Interviewer: The target is a CBS domain-containing protein from Sphingomonadaceae: MKASDIMTLGAATTTATTSLAAAIKCMSDHRISALPVLDEEGHLQGIVTEGDFFRQDLGPFRLDALVGIGAEERERSLASMTVAEIMSRQPITVDGGESLQEAIAIMEGRRVKRLPVTSDGKLVGLLSRADILRALIAD

The starting design is a 79-residue minibinder: SLYFSLDIIRFNAKNALEYYRQGDLRTAERIVRKLKRAAIRTGESPEEAEEYLEMVREVLRKTFKDYPEGLEEFEKLLD

Structure prediction before any mutation:
Amino acid sequence: MKASDIMTLGAATTTATTSLAAAIKCMSDHRISALPVLDEEGHLQGIVTEGDFFRQDLGPFRLDALVGIGAEERERSLASMTVAEIMSRQPITVDGGESLQEAIAIMEGRRVKRLPVTSDGKLVGLLSRADILRALIAD
Amino acid sequence: SLYFSLDIIRFNAKNALEYYRQGDLRTAERIVRKLKRAAIRTGESPEEAEEYLEMVREVLRKTFKDYPEGLEEFEKLLD
Repeated sequence: MKASDIMTLGAATTTATTSLAAAIKCMSDHRISALPVLDEEGHLQGIVTEGDFFRQDLGPFRLDALVGIGAEERERSLASMTVAEIMSRQPITVDGGESLQEAIAIMEGRRVKRLPVTSDGKLVGLLSRADILRALIAD
Repeated sequence: SLYFSLDIIRFNAKNALEYYRQGDLRTAERIVRKLKRAAIRTGESPEEAEEYLEMVREVLRKTFKDYPEGLEEFEKLLD
């Protein structure tokens, strides 16, 4: 059984030039904590997570400063900043031909909840813990 | 927004064909049903969902061109 056999298709994604405001809204609307970051050809450029917003040393992005300003100024600031400024540029992934056992080992060893599945660098799906659990009860 | 591209459809259609050629019809059918569900979920309207479903059909026709019995079966799954 391969990771690609049980992965989710049609995942929510974003781009490097998407504003942080739009990325937050996308995560909220889809009730997810991580977005693969794609270029216009579908190549995986990175991943942005809710946790990335809490990391220190993210250049101009300062979560603590945004909390302390007015709502209009905060809105403008989040709209002027992009996903590229906070995303992880070396996302942990699995190739579409890889075994499910190897994908589970990567998720456990690297402590990731979701694993982008790629083929030739392009996103072909997203493997989650929920996908794996559903596969256990499927015949 | 949800990402459901021709690259995703082609990758999964090729996998379905490979399982079909190996005689694993159950796994091939499961992949095609997954493509159907993703096409419907990604469409924000019935019209958009049908556009995605037609993309899936076109890719399946090309992918299964040498396997008409399999193609007929899988097109029925898509309605």

Where do they meet?

Designer: The binder's first two helices gather around target Leu9, in a loop, and the first also reaches target Asp5, Lys122 and Val124. The binder's opening loop pairs backbone to backbone with target Ala11 and Thr13. All structures and outcomes here are computed, and would need experiments to confirm them.

Interviewer: What comes of editing the binder with Asn12→Trp, Ala38→Leu and Arg41→Val?

Designer: Asn12 and Ala38 rest against target Leu9, and Arg41 hydrogen-bonds to its backbone. This mutant ranks far worse than the starting design, which remains the incumbent. No reliable pose emerges; the larger side chains may crowd that leucine.

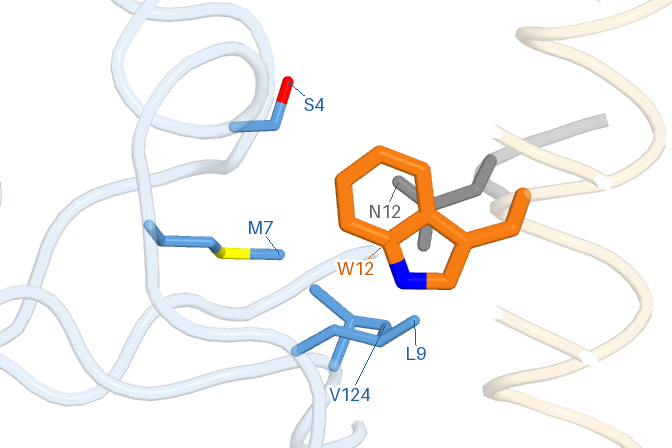
Asn12→Trp near target Met7 and Leu9, with the old side chain gray, the new one orange and target residues blue. Here and below, any dashes link polar atoms that lie close in one sampled model; the text follows the consensus of the predictions, so the two can differ.

Interviewer: And Asp7→Tyr with Ile8→Tyr, in the first helix?

Designer: Asp7 forms a salt bridge with target Lys122, while Ile8 touches target Leu9 and Val124. Predicted affinity decreases sharply, and the binder's placement becomes uncertain. Losing the charge pair and forcing in bulky rings could both contribute.

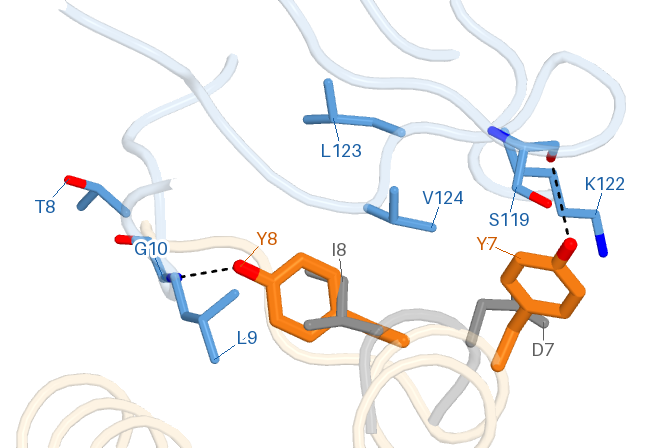
Asp7→Tyr and Ile8→Tyr near target Leu9, Lys122 and Val124.

Interviewer: What about Tyr3→Thr and Asn12→Ile?

Designer: Tyr3, in the opening loop, lies against target Thr13 and Leu38; Asn12 meets target Leu9. The mutant scores below the incumbent. Ile12 still reaches that leucine, and Thr3 keeps the backbone pairing and hydrogen-bonds to target Thr13, but perhaps that cannot replace the ring's packing.

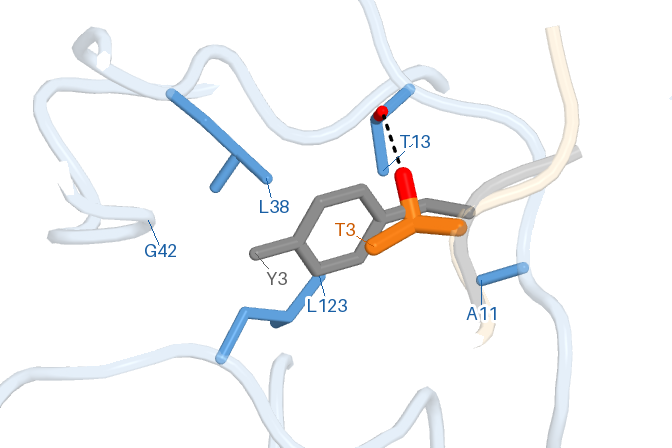
Tyr3→Thr beside target Ala11, Thr13 and Leu38.

Interviewer: How do Lys34→Met and Ala38→Gly fare?

Designer: Both positions touch target Leu9 from the second helix, and Lys34 hydrogen-bonds to the backbone of target Ser4, Asp5 and Met7. The pair ranks better and becomes the incumbent. Met34 lies along target Asp5, Ile6, Met7 and Leu9, while Gly38 makes little contact. Methionine may spare the cost of burying a charge, though neither edit is tested alone.

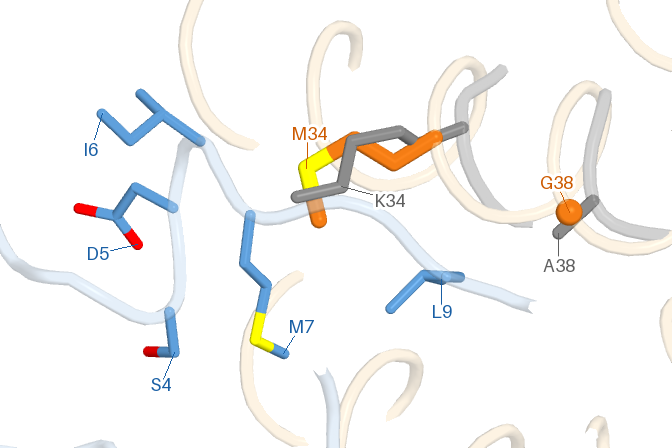
Lys34→Met and Ala38→Gly with target Asp5, Ile6, Met7 and Leu9.

Interviewer: And Phe11→Tyr with Gly43→Ala?

Designer: Phe11, in the first helix, covers target Ser4, Met7, Ser119 and Val124; Gly43, in a loop, has no lasting target contact. Predicted affinity increases, so both edits carry forward. Tyr11 covers the same residues and Ala43 stays off the interface, leaving the gain unexplained by contacts.

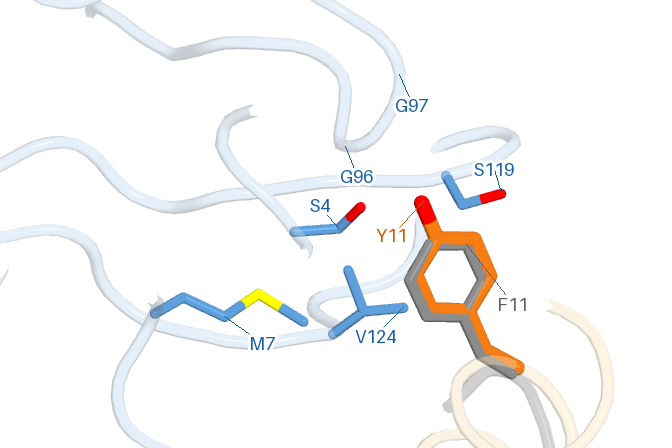
Phe11→Tyr among target Ser4, Met7, Ser119 and Val124.

Interviewer: What happens with Tyr3→Leu and Tyr19→Val?

Designer: Tyr3 leans on target Thr13 and Leu38, and Tyr19, in the first helix, hydrogen-bonds to target Asp5. This mutant underperforms in silico. Leu3 trades target Leu38 for Leu123, and Val19 only grazes target Lys2. The shorter side chains probably lack the tyrosines' reach.

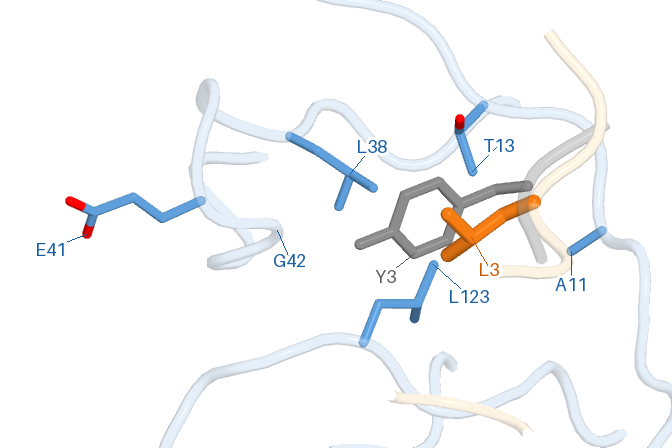
Tyr3→Leu near target Thr13, Leu38 and Leu123.

Interviewer: What about Ser1→Gln and Met34→Arg?

Designer: Ser1 pairs with the backbone of target Thr13, and Met34 lies between target Asp5 and Leu9. The result ranks worse. Gln1 keeps the pairing, and Arg34 recovers the hydrogen bonds lysine made, which suggests that uncharged packing suits position 34 better than those bonds do.

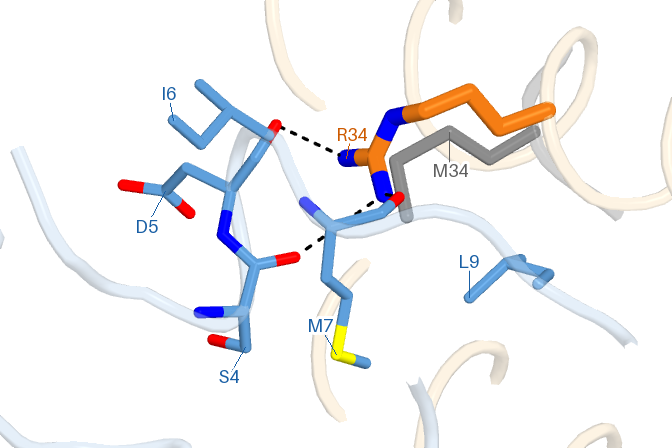
Met34→Arg beside target Ser4, Asp5, Met7 and Leu9.

Interviewer: Suppose Tyr3→Leu comes with Leu35→Glu?

Designer: Tyr3 contacts target Thr13 and Leu38; Leu35, in the second helix, contacts target Leu9. Predicted affinity decreases. Leu3 again shifts to target Leu123. Glu35 scarcely reaches target Leu9, and binder Ile8 and Asn12 lose it, so a charge may unsettle this nonpolar cluster.

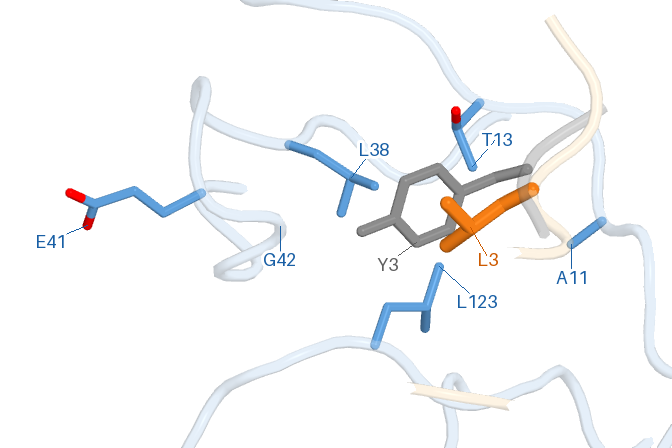
Tyr3→Leu with target Ala11, Thr13, Leu38 and Leu123.

Interviewer: And Phe4→Tyr with Tyr11→Val?

Designer: Phe4 touches target Leu9 from the opening loop, while Tyr11 spans target Ser4, Met7, Ser119 and Val124. The mutant scores far below the incumbent. Tyr4 keeps its contact, but Val11 loses target Ser4 and Met7, apparently being too small to bridge the patch.

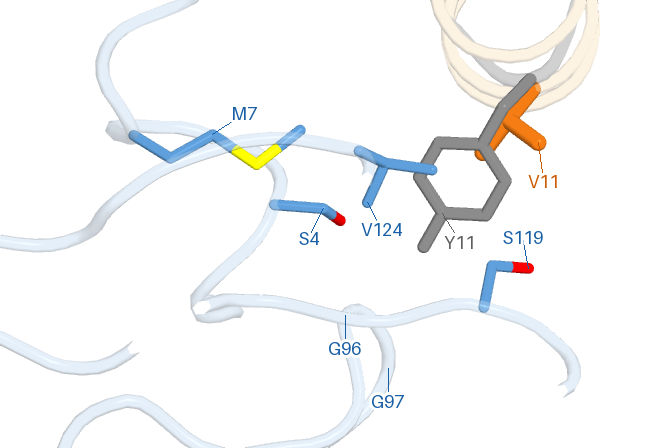
Tyr11→Val among target Ser4, Met7, Ser119 and Val124.

Interviewer: What if Phe4→Tyr accompanies Leu35→Phe?

Designer: Both existing residues press against target Leu9. This combination ranks far worse and yields no dependable pose. A ring at 35 may overfill the space, although the new hydroxyl at 4 could also be responsible.

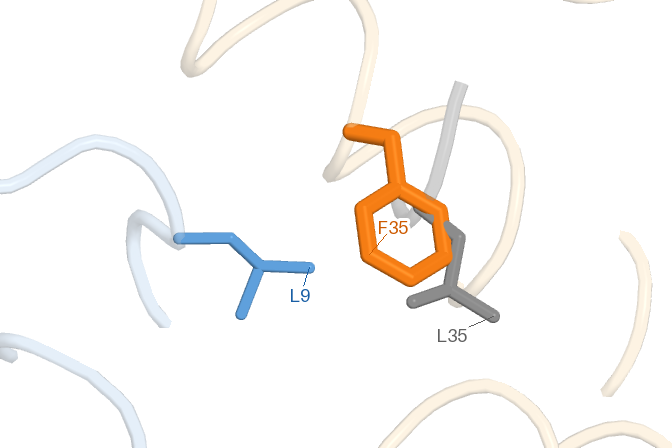
Leu35→Phe beside target Leu9.

Interviewer: How about Leu2→Phe, Asn15→Gln and Arg26→His?

Designer: Leu2 sits against target Ala12 and His30, Asn15 brushes target Ser4, and Arg26 forms a salt bridge with target Asp139. Together the edits underperform in silico. Phe2 keeps the same partners and Gln15 hydrogen-bonds to target Lys2. His26, shorter and mostly neutral, gives up the salt bridge, a plausible cost.

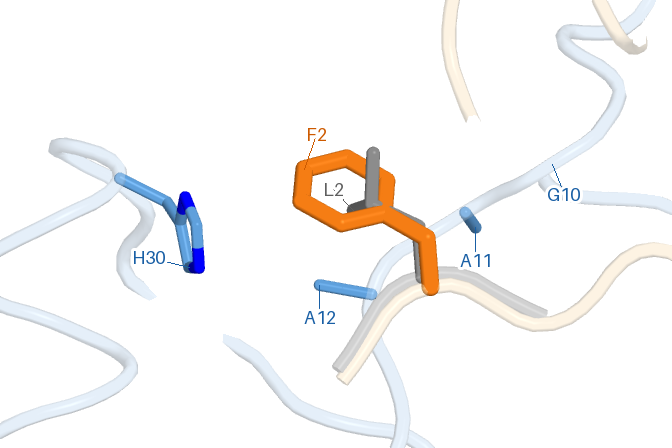
Leu2→Phe near target Ala12 and His30.

Interviewer: And Leu2→Thr with Thr42→Asn?

Designer: Leu2 contacts target Ala12 and His30, while Thr42, ending the second helix, skims target Gly10. Predicted affinity decreases. Asn42 gains a hydrogen bond to the backbone of target Leu9, but binder Arg41 loses one to target Gly10. Small, polar Thr2 hardly engages, so lost packing may matter too.

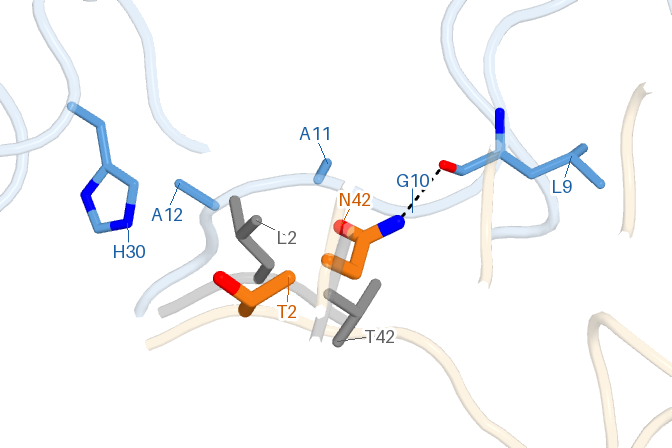
Leu2→Thr and Thr42→Asn with target Leu9, Gly10, Ala12 and His30.

Interviewer: What do Asn12→Thr, Glu44→Asp and Tyr52→Arg do?

Designer: Asn12 touches target Leu9; Glu44, in a loop, and Tyr52, in the third helix, make no consistent target contact. The mutant outperforms the incumbent in silico and replaces it. Thr12 keeps its contact, and the other two remain off the interface. Binder Leu2 gains target Ala11, binder Tyr3 gains target Leu123, and binder Arg41 bonds to the backbone of target Leu9, though binder Ser1 loses its pairing. The binder may settle differently, but no single edit can take the credit.

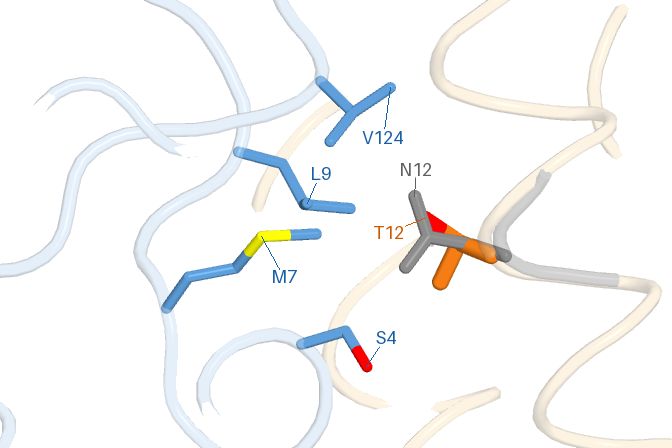
Asn12→Thr near target Met7, Leu9 and Val124.

Interviewer: What about Ile8→Leu and Tyr11→Val?

Designer: Ile8 meets target Leu9 and Val124, beside the patch under Tyr11. This pair ranks worse. Leu8 retains both partners, whereas Val11 holds only target Val124, again pointing to the value of a ring at 11.

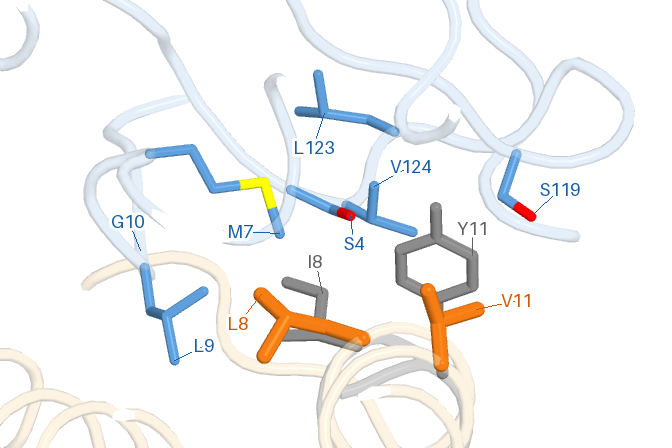
Ile8→Leu and Tyr11→Val among target Ser4, Met7, Leu9 and Val124.

Interviewer: And Leu2→Val with Asp7→Glu?

Designer: Leu2 now touches target Ala11, Ala12 and His30, and Asp7 pairs with target Lys122. The mutant scores below the incumbent. Glu7 preserves the salt bridge, but Val2 contacts only target Gly10 and Ala11, and binder Arg41 loses its bond to target Leu9. Valine's shorter reach is a possible cause.

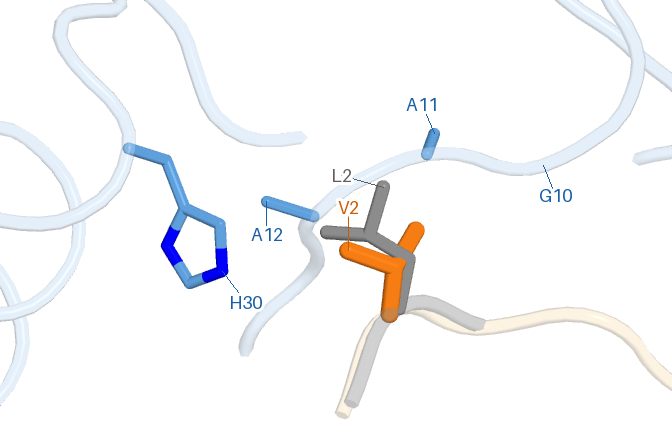
Leu2→Val beside target Gly10, Ala11, Ala12 and His30.

Interviewer: How do Tyr19→Glu and Leu35→Ile compare?

Designer: Tyr19 hydrogen-bonds to target Asp5, and Leu35 rests on target Leu9. Modelled affinity decreases. Glu19 forms a salt bridge with target Lys2 but sits near the like charge of target Asp5, while Ile35 nearly loses the leucine. Repulsion and looser packing could each hurt.

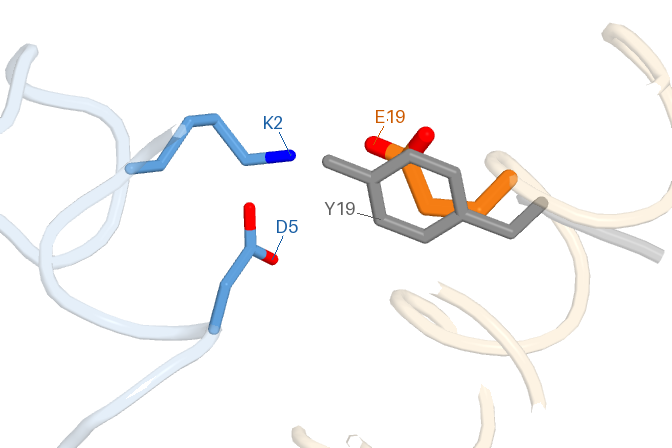
Tyr19→Glu near target Lys2 and Asp5.

Interviewer: What follows from Leu2→Phe, Gly38→Ile and Arg41→Asn?

Designer: Leu2 covers target Ala11, Ala12 and His30, Gly38 grazes target Leu9, and Arg41 bonds to the backbone of target Leu9 and Gly10. The mutant ranks far worse, with no trustworthy pose. As with Ala38→Leu and Arg41→Val, bulk at 38 comes with loss of the arginine, and either might disrupt the fit.

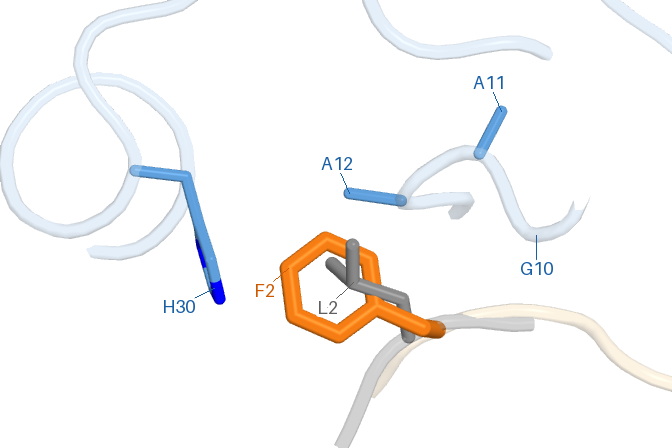
Leu2→Phe with target Ala11, Ala12 and His30.

Interviewer: And Leu2→Phe with Tyr19→Phe and Arg30→Met?

Designer: Leu2 has those same partners, Tyr19 bonds to target Asp5, and Arg30 only brushes target Asp139. This mutant underperforms heavily in silico. Its placement is unresolved, so contacts offer no explanation, though Phe19 lacks tyrosine's hydrogen-bonding hydroxyl.

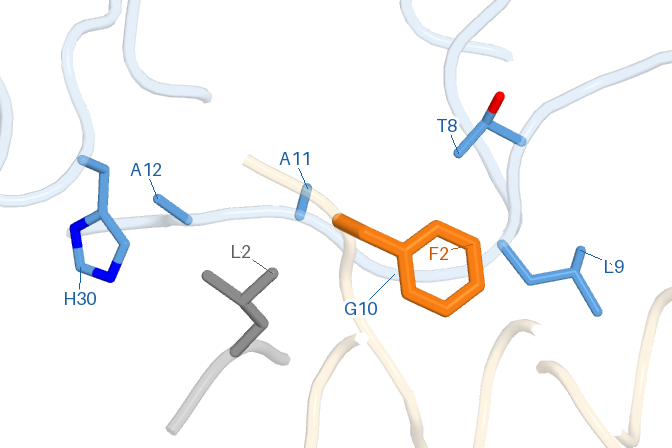
Leu2→Phe, laid onto the incumbent's pose, near target Ala11, Ala12 and His30.

Interviewer: Which design ranks best overall?

Designer: The one carrying Phe11→Tyr, Asn12→Thr, Lys34→Met, Ala38→Gly, Gly43→Ala, Glu44→Asp and Tyr52→Arg. It ranks far better than the start, and its interface is predicted with confidence: SLYFSLDIIRYTAKNALEYYRQGDLRTAERIVRMLKRGAIRTADSPEEAEERLEMVREVLRKTFKDYPEGLEEFEKLLD

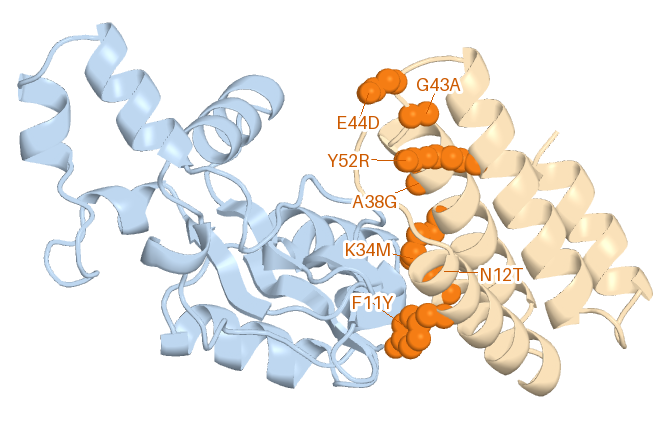
The final complex, with the target pale blue, the binder pale orange and side chains that differ from the start as orange spheres.

Interviewer: So what does this target want from a binder?

Designer: The predictions favor a snug, uncharged surround for target Leu9, built from binder Phe4, Ile8, Thr12, Met34 and Leu35. They also favor a tiny residue at binder position 38, with Arg41 nearby to hydrogen-bond to the target loop's backbone.

Around that center, the preferred binder has an aromatic ring at 11 spanning target Ser4, Met7, Ser119 and Val124, leucine at 2 reaching target His30, and tyrosine at 3 reaching target Leu38 while its backbone pairs with target Ala11. Polar contacts link binder Tyr19 to target Asp5 and binder Asp7 to target Lys122.

Because the edits come in groups, each preference is an inference. With that limit, the predictions argue against shortening binder positions 2, 3, 11 or 41, placing an acid beside target Asp5, and adding charge or bulk around target Leu9.